# A nanobody against the helices of a MerR-type protein

A phenylalanine sits at the heart of this site, with isoleucines to one side and a run of acidic residues to the other. It belongs to our target, an HTH MerR-type domain-containing protein from Lactobacillus.

Target sequence: MYLKEFIQKENTTPDTVRHYIYLKLLNPGRKGKNYWFTENETDTFEAIKEFQGLGFSLQEIKDIKKLHDESCSTEKQRKQNLKLIKDKIAVINAKINKLKMQKKVLEEVGEILQIKSIIETRKK

Starting nanobody: QLQLVESGGGLVQAGGSMRLSCAASRNEIVFSAGWHRQAPGKQRELVAKISVTWTNQADSVKGRFTISRDNTKNTVYLQMNSLKVEDTAVYYCAARQLLPPDRYWGQGTQVTVSS

A model of the two together, with the target as the first chain:
Amino acid sequence: MYLKEFIQKENTTPDTVRHYIYLKLLNPGRKGKNYWFTENETDTFEAIKEFQGLGFSLQEIKDIKKLHDESCSTEKQRKQNLKLIKDKIAVINAKINKLKMQKKVLEEVGEILQIKSIIETRKK
Amino acid sequence: QLQLVESGGGLVQAGGSMRLSCAASRNEIVFSAGWHRQAPGKQRELVAKISVTWTNQADSVKGRFTISRDNTKNTVYLQMNSLKVEDTAVYYCAARQLLPPDRYWGQGTQVTVSS
Repeated sequence: MYLKEFIQKENTTPDTVRHYIYLKLLNPGRKGKNYWFTENETDTFEAIKEFQGLGFSLQEIKDIKKLHDESCSTEKQRKQNLKLIKDKIAVINAKINKLKMQKKVLEEVGEILQIKSIIETRKK
Repeated sequence: QLQLVESGGGLVQAGGSMRLSCAASRNEIVFSAGWHRQAPGKQRELVAKISVTWTNQADSVKGRFTISRDNTKNTVYLQMNSLKVEDTAVYYCAARQLLPPDRYWGQGTQVTVSS
């Protein structure tokens, strides 16, 4: 498919697709002067979006791809992939703890405001 | 290796409902999954996809098909409602692991919608 159809199918923008091509994360073929996207490009694009959805940077995704291309199914790949996962879990756990603290503060403020509302009603 | 087994296909009347299942190998992690279909003489097309952060559906099935997953059974479902004759195809499950980012396909299950 051509770029316009690919953008519509993947619900994305021309700039996003061109940026991935610039970074060599996405490597479409050509029909004449135009890019030509196949199932491989669809699969690759969706994989990049899934990694980004988990908080991987584009540089980390490039490194994952490079390791996969050079060291597929090796102990080196498994060890480095495990480290990347552990590091991402640690970052996510820190975010969860911060959000829990934020939620607790808002719950306490909400409880105070509710008590004040009850007190005002009783004065009437 | 991640193995995928589709089930639940068969014959159904137009307007009816059907649920497809895609069971993944027990000790394998499914990160994202999708259902694709291929009608005779046509190219394989994405029907619905589910990931950790998003879902997507083909325009032709919006509002009629729902993708879901049950991680305790390592299984992905496609609930198909208001079926049309045009929905007749072989339905394939696809799933991806995160690291390494390999993709796997099932063998397919036939869905036939009669008028």

Every structure and binding effect here comes from a model's assessment of a predicted interface, with nothing measured. Numbering is sequential along each chain, without an antibody scheme.

That phenylalanine is target F51, and the nanobody's CDR3 initially meets it with L98, L99 and P101. Each candidate alters the working design, meaning the best nanobody so far.

## CDR3 and the surface around target F51

The first candidate carries F31G, T53D, P100R and R103Y. F31 lies against target E50 and L54, T53 has no lasting contact, P100 grazes target H68, Q77 and N81, and R103 forms a salt bridge with target D43. The substitutions leave a much weaker predicted binder, with no reliable pose. Losing the charge pair may contribute, but no single change can be blamed.

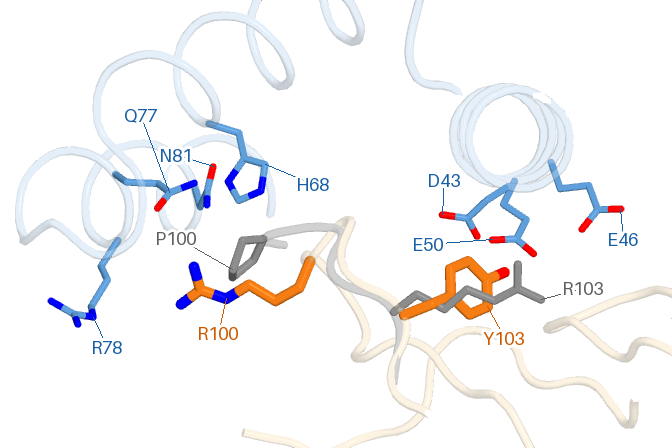
R103Y and P100R overlaid on the earlier pose near target D43 and H68, with old side chains gray, new ones orange and target residues blue. Each close-up shows one of several predicted models, with close polar atoms joined by dashes; the text counts only contacts that most of the models share.

Let's talk about L99R with R103Q. L99 nestles among target F51, I64, N81 and I85, while R103 pairs with target D43. Predicted binding suffers badly, and the nanobody cannot be placed with confidence. Putting a charge into a greasy patch while removing a salt bridge is plausibly costly on both counts.

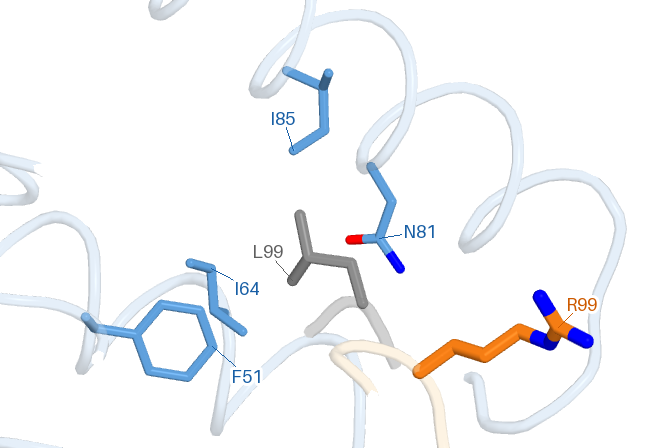
L99R overlaid on the earlier pose among target F51, I64, N81 and I85.

Next come F31G, W54S, N56E and L99A. F31 and W54 rest on target E50, N56 has no steady partner, and L99 occupies the hydrophobic patch. Applied to the working design, the set is predicted to disfavor binding. No dependable pose emerges, perhaps because so much nonpolar surface is trimmed away.

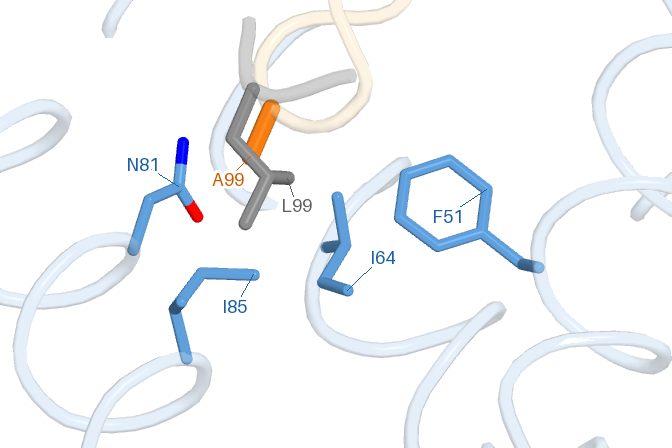
L99A beside target F51, I64, N81 and I85.

T53Q with L99S changes a threonine without stable contacts and that same leucine. Relative to the working design, this candidate is expected to bind worse. Its placement is uncertain, but a small polar serine would be a poor stand-in for leucine against target F51.

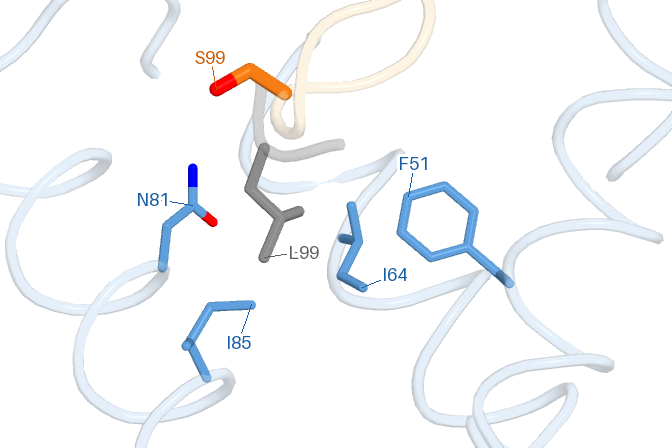
L99S overlaid on the earlier pose, facing target F51, I64, N81 and I85.

F31G with R103K removes the ring lying on target E50 and L54 and replaces the arginine bridging to target D43. This leaves a predicted binder about as good as before, and the working design stays. G31 only brushes target E50, while K103 bridges to target E39 and D43. Binder W54 gains target E46, and binder P101 loses its packing on target H68. The ring appears dispensable, at least alongside this charge-preserving swap.

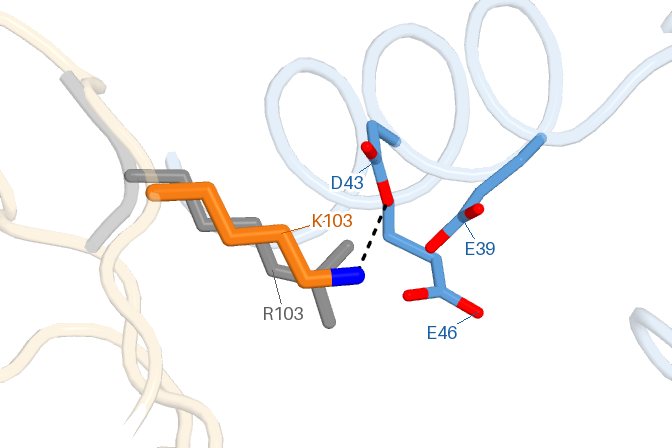
R103K with target E39, D43 and E46.

Consider L99A, P100R and R103Y, which replace the leucine on target F51, the proline skimming target H68 and the arginine on target D43. They hurt predicted binding severely and give no trustworthy pose. Hydrophobic packing and charge pairing are probably lost together.

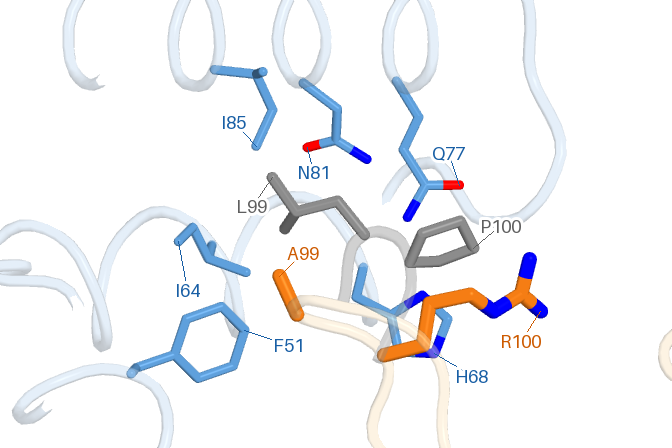
L99A and P100R overlaid on the earlier pose near target F51, I64 and H68.

W54D and L99Q replace the tryptophan on target E50 and the leucine against target F51 and I64. In the working design, they disfavor computed binding. With no settled pose I can only infer why: aspartate may repel target E50, and glutamine may be too polar for the patch. So far, every candidate lacking L99 has fallen back, though none changes it alone.

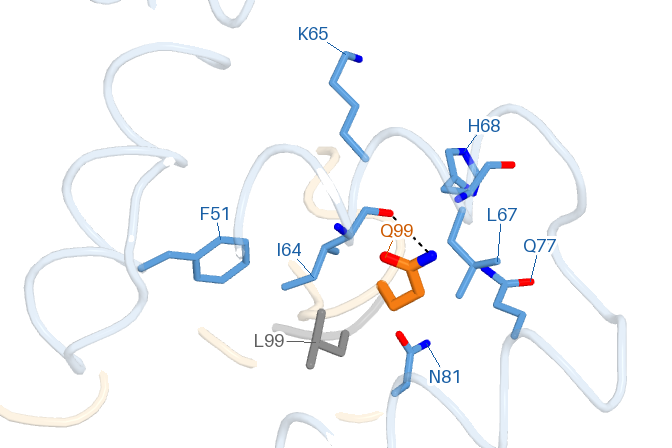
L99Q near target F51, I64, H68 and N81.

## Target I61 and the acidic helix face

Now take W54H, P101M and D102Q. W54 leans on target E50, P101 lies against target F51 and H68, and D102 hydrogen-bonds to that histidine. Relative to the working design, the candidate is predicted to bind better, and all three substitutions are carried forward.

M101 keeps target F51 and reaches I61, while H54 hardly meets target E50 and Q102 has no steady partner. Binder H36 and R103 pick up target E39, binder P100 settles on target H68, and binder L98 leaves target L54. Methionine's longer nonpolar reach is an attractive explanation, though it is not isolated.

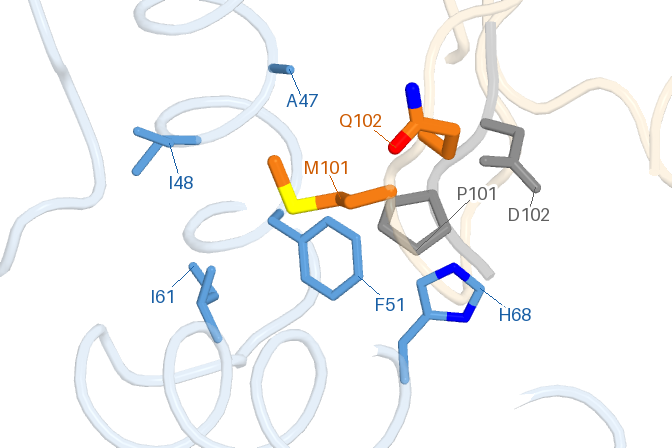
P101M and D102Q with target F51, I61 and H68.

R96M, Q97D, P100R and M101F come together. R96 pairs with target D43 and rests on A47, Q97 has no stable contact, P100 touches target H68, and M101 lies on target F51 and I61. The set leaves a stronger predicted binder, which becomes the working design.

The pose shifts. F101 spreads across target A47, F51, I61, I64 and K65, and M96 lies along target D43, E46 and A47. R100 retains target H68, and D97 remains unengaged. Binder V52 gains target L54 and a backbone hydrogen bond to E50, and binder L98 gains target A47. Binder F31, H36 and K49 lose contacts with target E50, E39 and D43, respectively. I suspect the aromatic ring fills the hydrophobic surface well enough to offset the lost salt bridges, but credit belongs to the whole set.

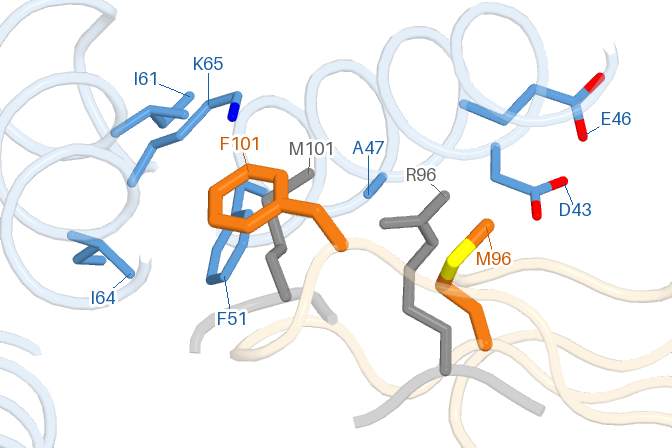
M101F and R96M against target D43, E46, A47, F51, I61, I64 and K65.

F31G with R103K returns in this new setting. F31 now has no lasting contact, while R103 bridges to target D43 and E46 and makes a backbone hydrogen bond to D43. Here the pair helps predicted binding, and both are kept.

K103 retains the backbone bond and the bridge to target E46. G31 merely grazes target E50, but that glutamate gains a backbone hydrogen bond from binder S32 and packing from binder M96, losing its bond from binder V52. Glycine may let CDR1 settle closer. The same pair was neutral earlier, so its value evidently depends on its surroundings.

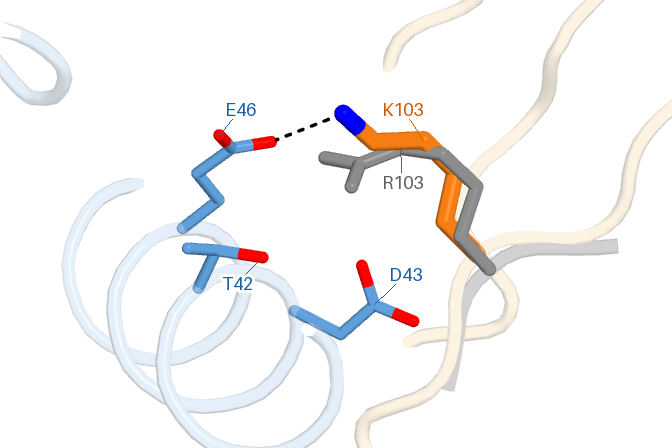
R103K beside target T42, D43 and E46.

## The CDR3 loop from target A47 to N81

The next candidate has T53S, L98I and F101Y. T53 skims target G53, L98 covers target A47, E50 and F51, and F101 sits among target T44, A47, F51, I61, I64 and K65. Applied to the working design, these changes strongly disfavor modelled binding, and no reliable pose remains. They look conservative, but a buried hydroxyl or a branch nearer the backbone could each spoil a close fit.

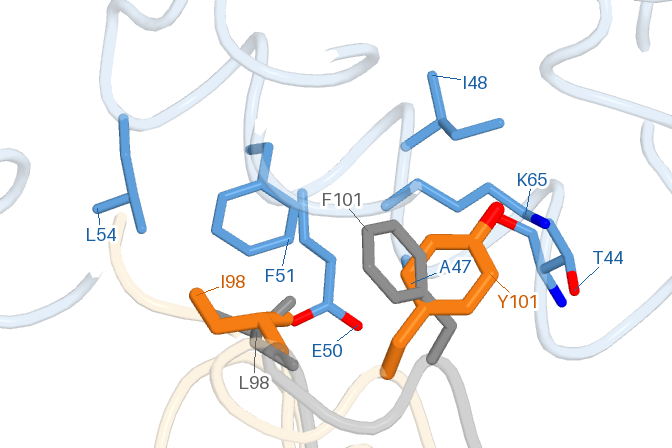
F101Y and L98I overlaid on the earlier pose near target T44, A47, E50 and F51.

L99F, R100K and F101L replace the leucine now resting on target N81, the arginine on target H68 and the ring in the hydrophobic hollow. Relative to the working design, expected binding is far worse. F99 packs broadly against target F51, I64, H68, N81 and I85, but L101 keeps only target A47, F51 and K65, and K100 scarcely reaches target Q77. Extra packing at 99 apparently cannot repay what its neighbors give up.

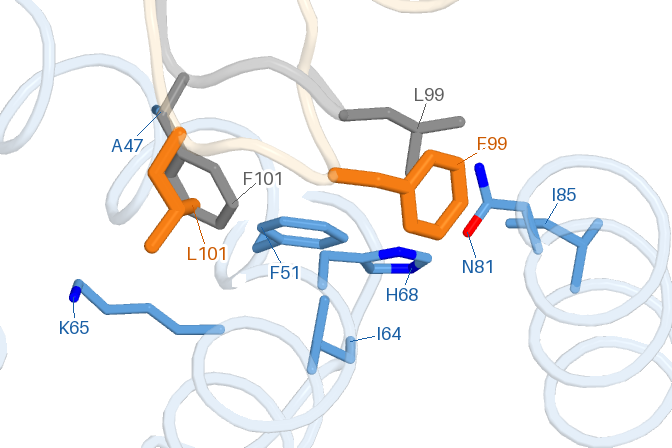
F101L and L99F with target A47, F51, I64, K65 and N81.

L99Y with R100S again changes the residues on target N81 and H68. It leaves a far weaker predicted binder. Both new residues make backbone hydrogen bonds to target H68, and Y99 still touches target N81. However, binder M96 loses target E50, binder F101 loses target T44, and binder K103 loses its backbone bond to target D43. The local gains seem to unseat the rest of the loop.

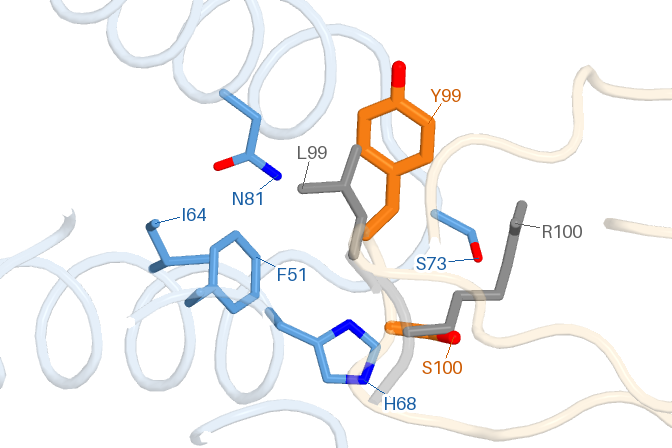
L99Y and R100S near target F51, H68 and N81.

Let's turn to L98M, L99H and R100T, at the positions touching target F51, N81 and H68, respectively. They hurt computed binding greatly. There is no credible pose whose contacts could explain this, though keeping F101 is evidently not enough.

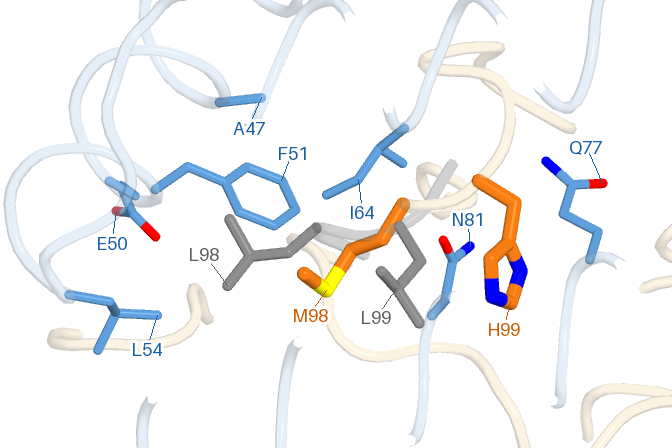
L99H and L98M near target A47, E50, F51 and N81.

L98H, L99G and R100W alter that same stretch, including the leucine across target A47, E50 and F51. Applied to the working design, they heavily disfavor predicted binding. The pose moves: H98 hydrogen-bonds to target Q77, W100 takes up target F51 and L54, and G99 makes only glancing contacts. New polar contacts form with target E39 and E50, but binder S32 loses its bonds to the latter. The loop has probably slipped out of its favored register.

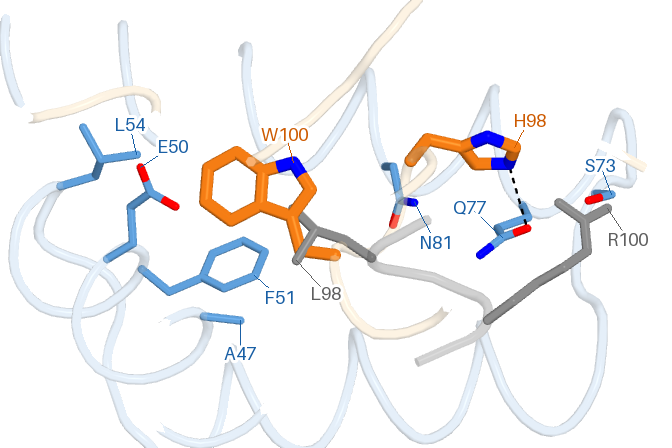
L98H and R100W near target F51, L54 and Q77, with the old binder overlaid on the new pose.

L99A, F101R and Q102S replace the leucine on target N81, the ring beside target F51 and a glutamine just brushing target D43. Compared with the working design, the candidate is expected to bind far worse. R101 touches target A47 and F51 and hydrogen-bonds to the backbone of I61, while A99 disengages and S102 stays peripheral. Binder K103 gains a bridge to target D43, but binder V52 and R100 lose target L54 and H68. A charged group likely suits this hollow poorly.

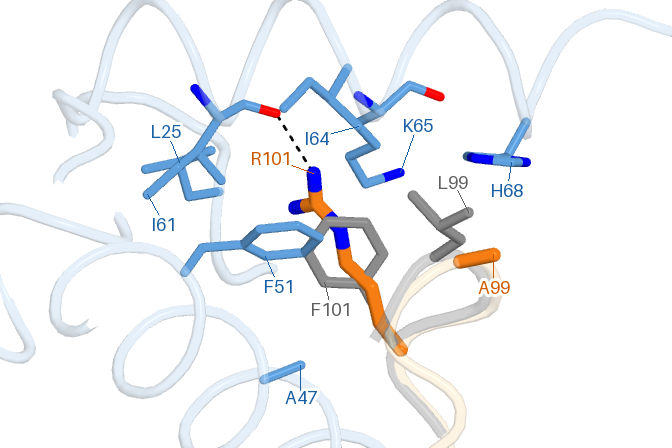
F101R and L99A with target A47, F51, I61 and I64.

S32I, F101Y, Q102G and K103Y change the serine bonded to target E50, the ring in the hollow, the glutamine near target D43 and the lysine holding target D43 and E46. They leave a much weaker predicted binder. In a shifted pose, I32 lies on target D43, E46 and A47, Y101 moves to target L25 and K65, and Y103 meets target N40 and D43, with G102 unengaged. Disturbing several anchors at once probably outweighs these new contacts.

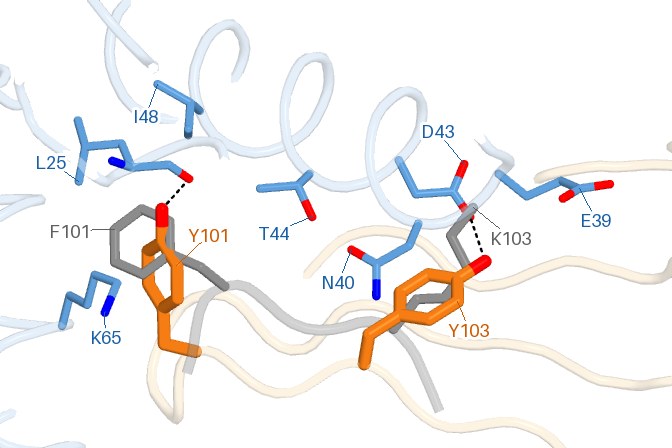
F101Y and K103Y near target L25, N40, D43 and K65, with the old binder overlaid on the new pose.

## The interface as a whole

The best design carries F31G, W54H, R96M, Q97D, P100R, P101F, D102Q and R103K. It is predicted to bind far better than the start, with moderate confidence in its modelled interface.

Final sequence: QLQLVESGGGLVQAGGSMRLSCAASRNEIVGSAGWHRQAPGKQRELVAKISVTHTNQADSVKGRFTISRDNTKNTVYLQMNSLKVEDTAVYYCAAMDLLRFQKYWGQGTQVTVSS

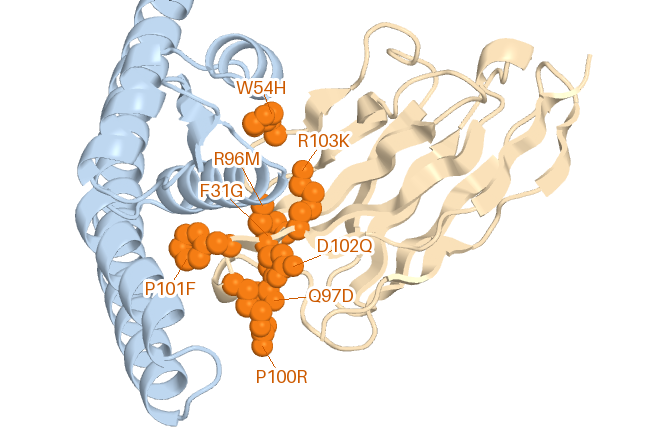
The final complex, with the target pale blue, the binder pale orange and side chains differing from the start as orange spheres.

The predictions favor a nonpolar CDR3 core: phenylalanine at 101 against target F51, I61 and I64, leucine at 98 across target A47 and F51, and methionine at 96 along the helix from target D43 to E50. Beside it, binder L99 and R100 rest on target N81 and H68, and binder V52 covers target L54. The acidic face is met by a hydrogen-bonding serine at 32 for target E50, a positive side chain at 103 for target E46, and framework R44 for target E39.

They disfavor candidates that put tyrosine, arginine or leucine in place of F101, replace L98 or L99, or remove the charge at 103. Because these substitutions always come in groups, each preference is an inference. The broader lesson from the models is to keep the hydrophobic core seated, since a new contact is seldom worth disturbing it.